# Substitutions in an antibody Fv against a DUF2140 protein

The target is a DUF2140 domain-containing protein from Bacillaceae. The site lies mostly on β-strands, with contributions from helix and loops, and mixes charged, polar and hydrophobic side chains.

Target sequence: MLDKFKQKFNEISKNGVTVPIKPVMLEQLIKRQSGQKDIKVEITTGHLNIRGTTDKNISYMISLKPIHMEKRMIIFEIESLNPTDMNKDEIKILNSPPFSDSTNQTVKMDFNSWDIVKKIPVGKIKSYEMNDGTIKLTLSL

Starting Fv: VH: QVQLQESGPGLVKPSQTLSLTCSFSGFSLSTEDVGVGWIRQPSGKGLEWLAHIDWDDSKYYNPSLKSRLTISKDTSKNQVSLKITSVTAADTAVYFCARLASAFRYFKSWGQGTLVTVSS VL: DIQMTQSTSSLSASVGDRVTITCRASQSVSDILNWYQQKPGKAVKLLIYWASILYSGVPSRFSGSGSGTDYTLTISSLQQEDFATYFCQQSLSLPWTFGQGTKLEIK

The predicted pose of the binder on its target:
């Protein structure tokens, strides 16, 4: 146990650890935690898009742009919410894991919400890359 | 580096079947919520959606041409095909294929198009 | 079927101008409206989806707005490479339909 911890600590110190987050991982977690239906996630270069359906069967879309890193979180700007005349109280996904600290302009995503990240014993996000289909996180000391 | 390339016969005689192939790279139709659509444009005119096919083999056709259209895919070859039967001069157009974000309903990437002329 | 109308078929402008292109739907499309750019001999490019979301790699001088039946594409400071034909497209209901296009020309 202790020797494996030291080995992992040394690996993270020297090389960092890269963890991929895929759309299905976000869909499953957001759906489970928010209770909202028909959650679909699209990861593009520079944007995280989330489509869902409210309890009143109104389809919506949220577009998130990453702006900052903080510990094991990425802070996103809420770049758009469509339809623009929708009642925002019907959209609850930004008030549950993996999201926190939602405002009208920003939201934080806590990547410790996934066991694949949470089980890494030390480190913070040093860089991220949003490509078509994936958020790749590099954690290091 | 997503790329799509249309190929077709160039010239087709009236009443024949027009066959088009979209070959693409940088994405796969085995990926959830991905599709490929066909759009055409007669010279100097607007765009007309013809059909699209999704990753799960769901097929959608413009009702104005539905009986004449057949769309199919070969996921292993990264190809989508469109056939148009009983062509007339009204089918003369540039034909585009495009990658569809199926869940979000927009065409992300388009090919450069291929001209098909229907002439005797 | 939902008809999409771009009432202006051709529009002349100079580099640096602010340009607005309009699109009207025959019934509400609930912001499920996209904008495309077409240049001769080139692939059509997506600019805006869901009325206002800027596609990755599209310059920030492009913006989209509107709701219900009335939508606009705005170019805040026209560049040489922006002279093209612009199409709106609804994808709320099948058949998906395009506007007739607005050709933006050098004045």
């Amino acid at each position: 146990m202790l020797d494996k911890f030291k080995q992992k600590f040394n690996e993270i110190s020297k090389n960092g650890v890269t963890v991929p987050i895929k759309p299905v991982m976000l869909e499953q977690l957001i759906k489970r935690q928010s209770g909202q239906k028909d959650i679909k996630v699209e990861i593009t270069t520079g944007h995280l898009n989330i489509r869902g359906t409210t309890d009143k069967n109104i389809s919506y879309m949220i577009s998130l742009k990453p702006i900052h890193m903080e510990k094991r979180m990425i802070i996103f700007e809420i770049e758009s919410l469509n339809p623009t005349d929708m009642n925002k109280d019907e959209i609850k996904i930004l008030n549950s894991p993996p999201f926190s600290d939602s405002t009208n302009q920003t939201v934080k995503m806590d990547f410790n919400s996934w066991d694949i990240v949470k089980k890494i014993p030390v480190g913070k996000i040093k860089s991220y890359e949003m490509n078509d289909g994936t958020i790749k996180l590099t954690l290091s000391l | 580096q997503v790329q799509l390339q249309e190929s077709g016969p160039g010239l087709v005689k009236p009443s024949q079947t027009l066959s088009l192939t979209c070959s693409f790279s940088g994405f796969s139709l085995s990926t959830e919520d991905v599709g490929v659509g066909w759009i055409r444009q007669p010279s100097g005119k607007g765009l007309e959606w013809l059909a699209h096919i999704d990753w799960d083999d769901s097929k959608y056709y413009n009702p104005s041409l539905k009986s004449r259209l057949t769309i199919s895919k070969d996921t292993s070859k990264n190809q989508v095909s469109l056939k148009i039967t009983s062509v007339t001069a009204a089918d003369t157009a540039v034909y585009f294929c495009a990658r569809l974000a199926s869940a979000f309903r927009y065409f992300k990437s388009w090919g450069q198009g291929t001209l098909v002329t229907v002439s005797s | 079927d939902i008809q999409m109308t771009q009432s202006t078929s051709s529009l002349s402008a100079s580099v640096g101008d602010r340009v607005t292109i309009t699109c009207r739907a025959s019934q509400s499309v609930s912001d499920i409206l996209n904008w495309y750019q077409q240049k001769p001999g080139k692939a059509v490019k997506l600019l805006i989806y869901w009325a206002s979301i800027l596609y990755s790699g599209v310059p920030s001088r492009f913006s989209g707005s509107g709701s219900g039946t009335d939508y606009t594409l705005t170019i805040s400071s026209l560049q040489q490479e922006d002279f093209a034909t612009y199409f709106c497209q609804q994808s709320l209901s099948l058949p998906w339909t395009f506007g007739q296009g607005t050709k933006l020309e050098i004045k």

Residues are numbered sequentially along each chain, not by an antibody scheme. All structures and outcomes here are computed predictions, and none has been tested by experiment. Each trial modifies the working design, the best so far, and is compared with it.

## Trial 1: light D31L+L54S

Light D31L+L54S is predicted to destabilize the complex severely. Light Asp31, in CDR-L1, hydrogen bonds to target Asn82 and the backbone of target Thr84, while light Leu54, in CDR-L2, only grazes target His47. The variant cannot be placed reliably. Leucine's inability to make those hydrogen bonds may matter, but the two substitutions are not separated, and both are dropped.

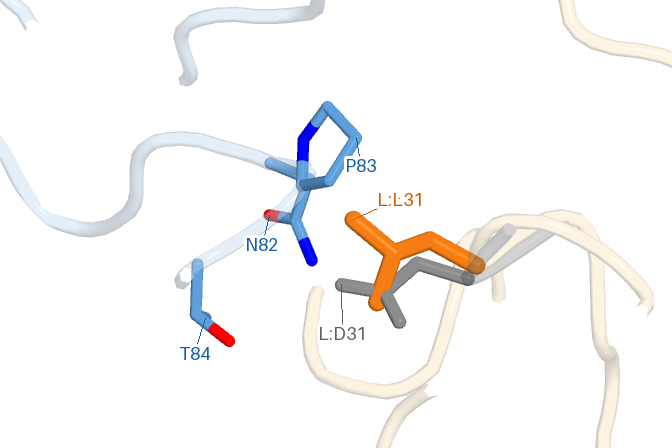
Light D31L laid onto the earlier pose, with the old side chain gray, the new one orange, and target Asn82, Pro83 and Thr84 blue. In every panel, a dashed line is a polar contact in that particular model; the discussion ignores those that don't recur across predictions.

## Trial 2: heavy A103D + light Y49Q

With heavy A103D + light Y49Q, predicted binding is much weaker. Heavy Ala103, in CDR-H3, rests against target Lys40 and makes a backbone hydrogen bond with target Arg51. Light Tyr49, a framework residue, hydrogen bonds to target Asn49 and lies against target Met61. No dependable pose emerges for the variant. Aspartate may fit poorly despite the positive charges nearby, or glutamine may fail to replace the aromatic ring. Neither is kept.

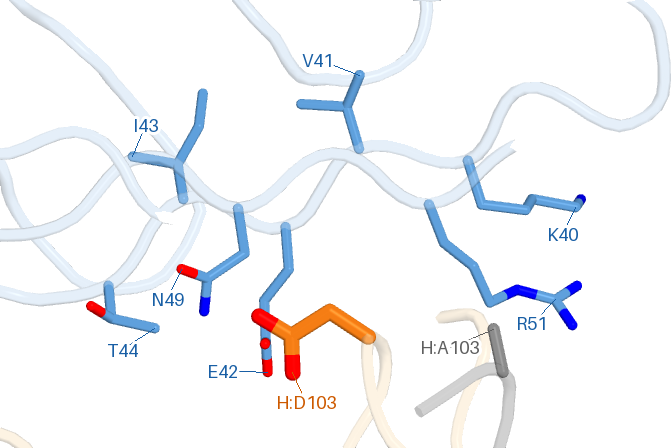
Heavy A103D laid onto the earlier pose, near target Lys40, Glu42, Asn49 and Arg51.

## Trial 3: heavy A103Q + light W50V

Heavy A103Q + light W50V comes out far behind in the prediction. Light Trp50, in CDR-L2, spreads over target Arg51, Tyr60 and Met61, a surface that valine is probably too small to cover. Glutamine may also crowd the space that heavy Ala103 occupies beside target Lys40. Without a reliable pose, both explanations remain inferences, and the starting design stands.

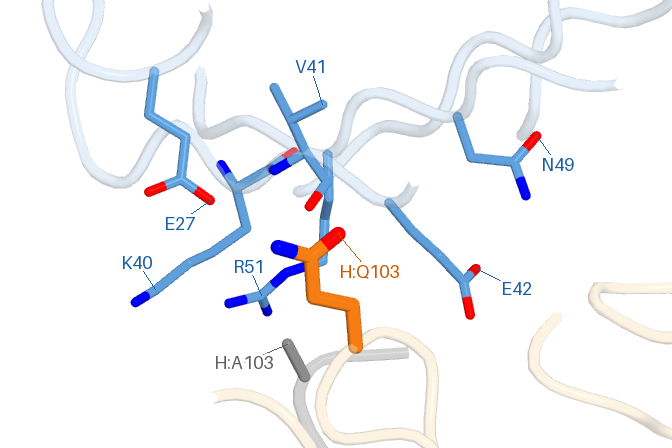
Heavy A103Q superimposed on the earlier pose, with target Glu27, Lys40, Glu42 and Arg51.

## Trial 4: light D31Y+L92S

Predicted binding is improved by light D31Y+L92S. Light Tyr31 gives up the aspartate's hydrogen bonds and instead packs against target Asn82 and Pro83, while light Trp50 loses contact with target Tyr60. Light position 92, in CDR-L3, has no consistent target contact as leucine or serine. Aromatic rings often sit well against proline, which could explain the gain, although an indirect effect of the serine is possible. Both substitutions enter the working design.

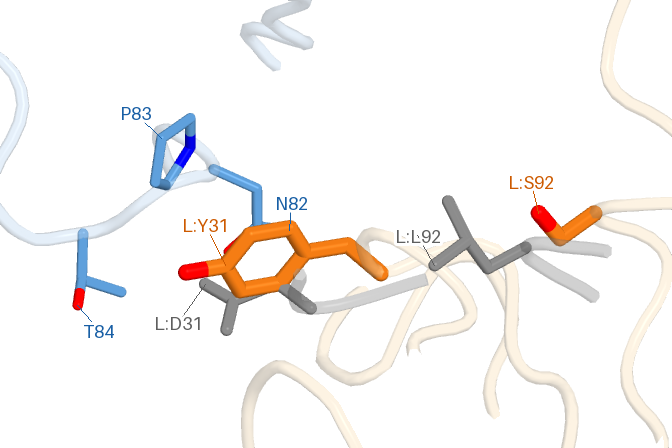
Light D31Y+L92S, shown with target Asn82, Pro83 and Thr84.

## Trial 5: heavy E32Q+Y60H

Heavy E32Q+Y60H is predicted to stabilize the complex. Heavy Glu32, in CDR-H1, forms a salt bridge with target Lys40 but also sits near the like charge of target Glu27. Neutral glutamine only brushes both. Relief of repulsion may outweigh the lost salt bridge, especially as heavy Asp33 still pairs with target Lys40. Heavy position 60, in CDR-H2, makes no lasting contact before or after, and its share is unknown. Both substitutions are carried forward.

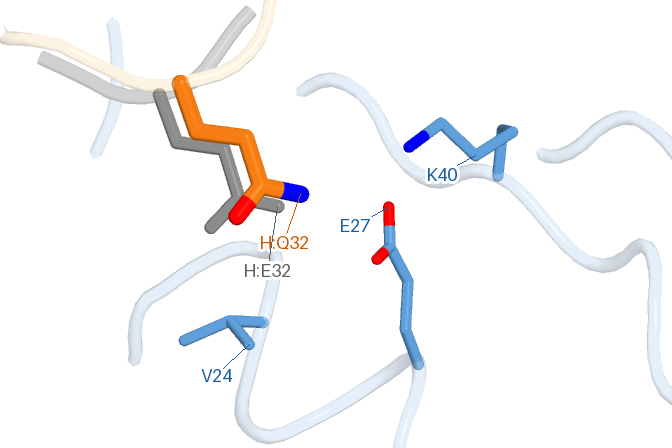
Heavy E32Q beside target Val24, Glu27 and Lys40.

## Trial 6: heavy F104Y + light Y31N

Combining heavy F104Y + light Y31N sharply reduces predicted binding. Heavy Phe104, in CDR-H3, nestles among target Lys40, Val41, Glu42, Asn49, Ile50, Arg51 and Met61. The variant's placement is uncertain, but an added hydroxyl could lack room or a hydrogen-bonding partner in such close surroundings. The light Tyr31 ring is removed from target Asn82 and Pro83 at the same time, so this trial alone cannot assign the loss. The pair is discarded.

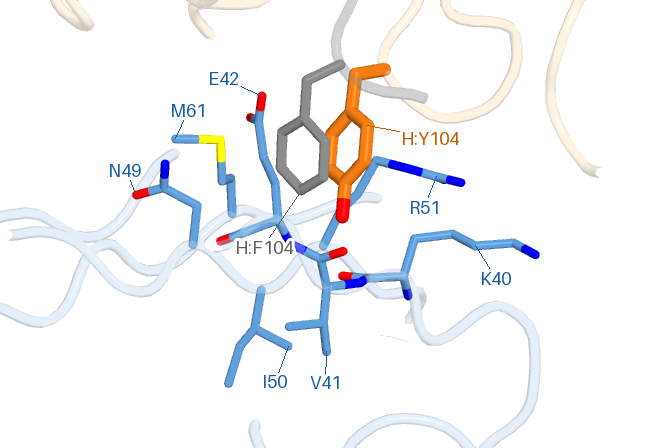
Heavy F104Y among target Lys40, Glu42, Asn49, Arg51 and Met61.

## Trial 7: heavy A103G + light L54I

Heavy A103G + light L54I is predicted to diminish binding. Heavy Gly103 keeps the backbone hydrogen bond with target Arg51 but loses the packing against target Lys40. Light Ile54 no longer reaches target His47, and light Ile53 leaves target Ser63. New packing of heavy Gln32 on target Val24 and light Tyr49 on target Glu42 apparently does not compensate. The alanine methyl plausibly both fills space and restrains the loop. The working design is retained.

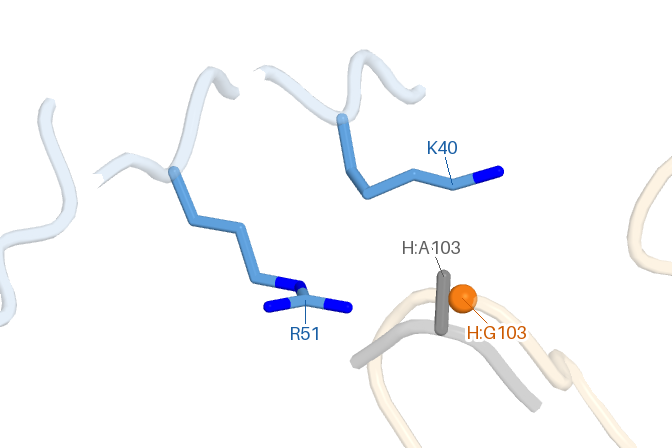
Heavy A103G with target Lys40 and Arg51.

## Trial 8: light Y31I+S56Q

Predicted binding is weaker with light Y31I+S56Q. Light Ile31 still meets target Asn82 but not Pro83, and light position 56 only skims target Thr45 as either residue. Elsewhere, light Tyr49 gains a hydrogen bond to target Glu42, while light Ile53 loses target Ser63. Isoleucine may be a poor compromise, offering neither a broad ring nor a polar group. Neither substitution is adopted.

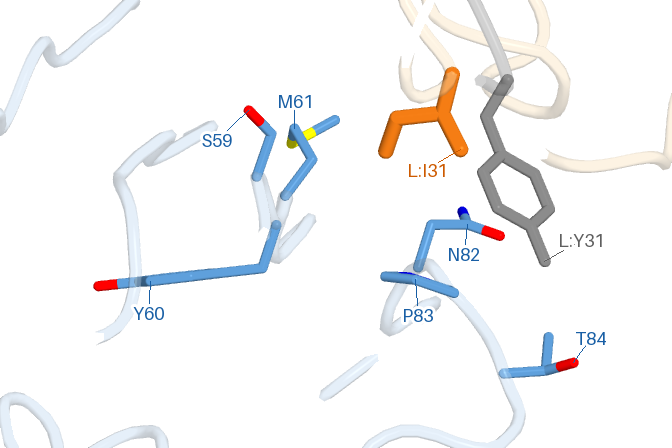
Light Y31I with target Met61, Asn82, Pro83 and Thr84.

## Trial 9: heavy Q32R+Y106G

Heavy Q32R+Y106G falls far behind the working design in the prediction. Heavy Tyr106, in CDR-H3, both hydrogen bonds to and leans on target Glu42, and glycine removes the side chain while probably loosening the loop. Heavy Gln32 lies lightly against target Glu27 and Lys40, where arginine could attract the first but repel the second. No trustworthy pose is available to weigh these effects, and the pair is dropped.

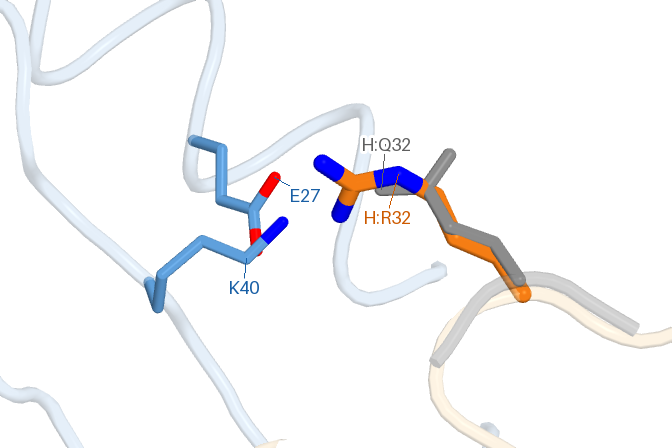
Heavy Q32R laid onto the earlier pose, near target Glu27 and Lys40.

## Trial 10: heavy Y106P + light S52A

Heavy Y106P + light S52A is predicted to destabilize the complex greatly. Light Ser52 makes only marginal contact with target Ser80 and Asn82 in the working design, so the loss of heavy Tyr106 from target Glu42 seems the likelier cause. Proline lacks both the aromatic ring and the hydroxyl, and it constrains the backbone. The variant has no well-defined pose and is set aside.

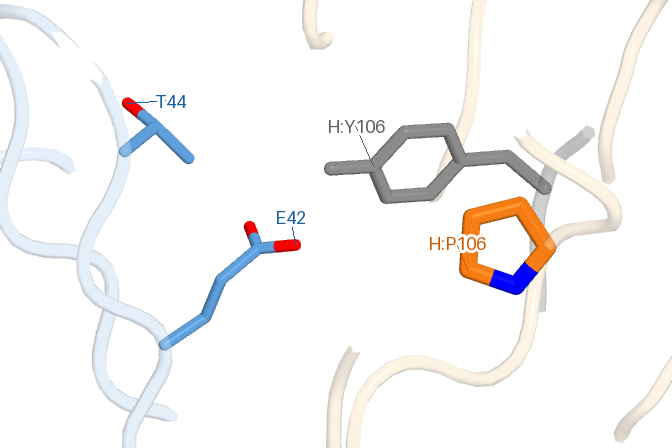
Heavy Y106P beside target Glu42 and Thr44.

## Trial 11: heavy A103F + light Y31N

For heavy A103F + light Y31N, predicted binding is far weaker. Phenylalanine may be too bulky where heavy Ala103 approaches target Lys40 and Arg51, although the variant cannot be positioned well enough to show this. The light Tyr31 ring is again removed too. Every replacement of heavy Ala103 has accompanied a predicted loss, suggesting a methyl-sized space, but none is tested alone. The working design stays.

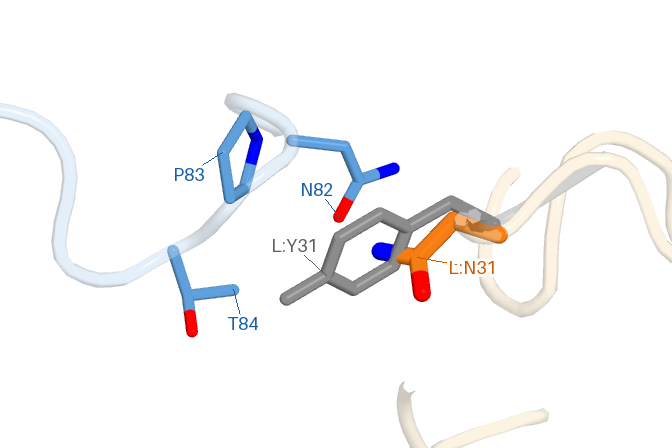
Light Y31N superimposed on the earlier pose, with target Asn82, Pro83 and Thr84.

## Trial 12: heavy D33E + light I53L

Heavy D33E + light I53L leaves predicted binding essentially unchanged. Like aspartate, heavy Glu33 pairs with target Lys40 and lies near target Glu27. Light Leu53 keeps target Met61 but loses Ser63. Light Tyr49 gains packing and a hydrogen bond with target Glu42, whereas heavy Arg99 loses its salt bridge to target Asp132 and heavy Phe104 slips off target Lys40. These shifts appear to cancel, and the substitutions are not carried forward.

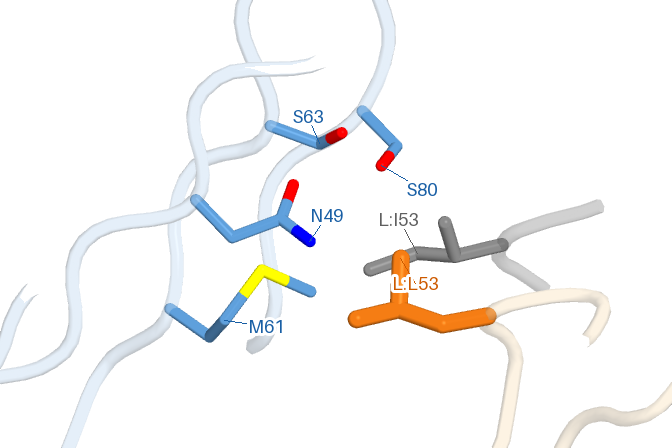
Light I53L with target Asn49, Met61, Ser63 and Ser80.

## Trial 13: light Y31N+I32V

Light Y31N+I32V is predicted to boost binding. Light Asn31 gives up target Pro83 but both hydrogen bonds to and packs against target Asn82, which light Trp50 now also rests on. Light position 32 has no persistent target contact as either residue, though the smaller valine might help the loop settle. Both substitutions join the working design.

Light Asn31 is therefore compatible with this site, at least beside valine. That points toward heavy F104Y and A103F as the likelier causes of the losses in trials 6 and 11.

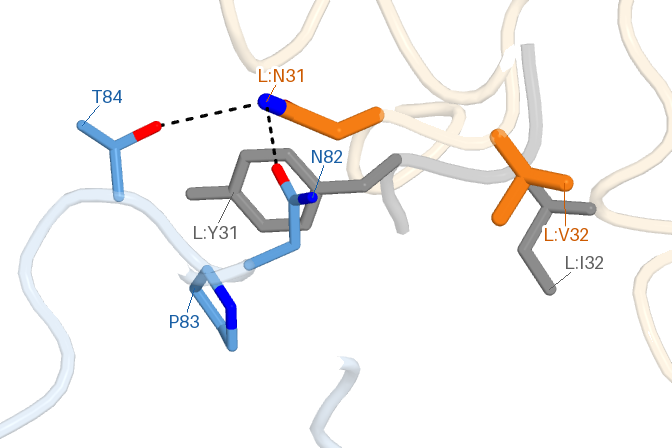
Light Y31N+I32V near target Asn82, Pro83 and Thr84.

## Trial 14: heavy D33Y+F104W

Predicted binding is greatly reduced by heavy D33Y+F104W. Tyrosine cannot reproduce the salt bridge from heavy Asp33 to target Lys40, and tryptophan may overfill the space that heavy Phe104 occupies on the strands. Either could explain the lack of a reliable pose, and neither is kept.

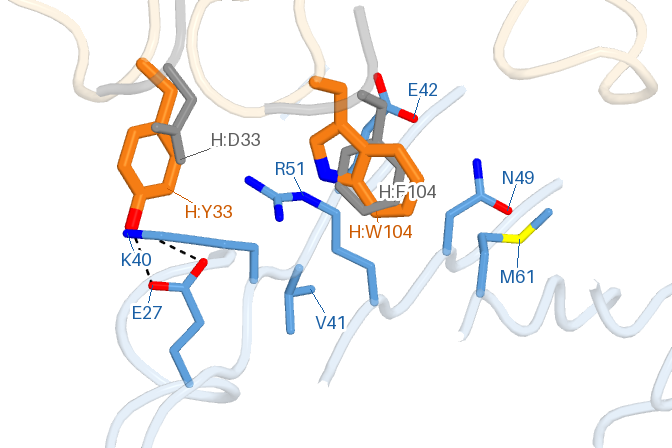
Heavy D33Y+F104W with target Glu27, Lys40, Glu42, Arg51 and Met61.

## The final design: heavy E32Q+Y60H and light D31N+I32V+L92S

The best design is that of trial 13. Its predicted binding is far stronger than that of the starting Fv, and its interface is modelled with confidence.

Final Fv: VH: QVQLQESGPGLVKPSQTLSLTCSFSGFSLSTQDVGVGWIRQPSGKGLEWLAHIDWDDSKHYNPSLKSRLTISKDTSKNQVSLKITSVTAADTAVYFCARLASAFRYFKSWGQGTLVTVSS VL: DIQMTQSTSSLSASVGDRVTITCRASQSVSNVLNWYQQKPGKAVKLLIYWASILYSGVPSRFSGSGSGTDYTLTISSLQQEDFATYFCQQSSSLPWTFGQGTKLEIK

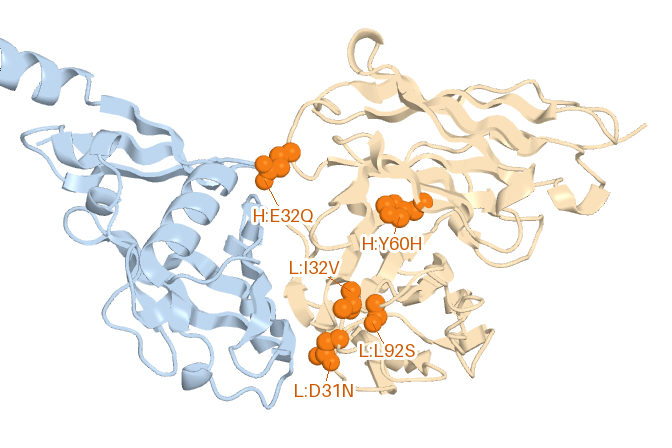
The whole final complex, with the target pale blue, the binder pale orange, and side chains that differ from the start as orange spheres.

## What this target wants from a binder

The predictions favor preserving the CDR-H3 core: a small heavy Ala103 against target Lys40, the plain phenyl ring of heavy Phe104 on the strands, and heavy Tyr106 at target Glu42. Around it, acidic heavy Asp33 pairs with target Lys40, where glutamate also appears tolerated, and basic heavy Arg99 and Lys108 pair with target Asp132. Light Tyr49 hydrogen bonds to target Asn49, while light Trp50 and Ile53 supply hydrophobic cover for target Met61.

At the edges, the predictions favor neutral amides. In the final design, heavy Gln32 hydrogen bonds to target Glu27 and light Asn31 to target Asn82. Light Val32, light Ser92 and heavy His60 accompany gains, but contacts do not explain any part they play.

Because substitutions come in pairs, preferences at single positions remain inferences. With that limit, the predictions argue against resizing heavy Ala103, enlarging heavy Phe104, placing an aliphatic residue at light position 31, or removing the aromatic rings of heavy Tyr106, light Tyr49 and light Trp50.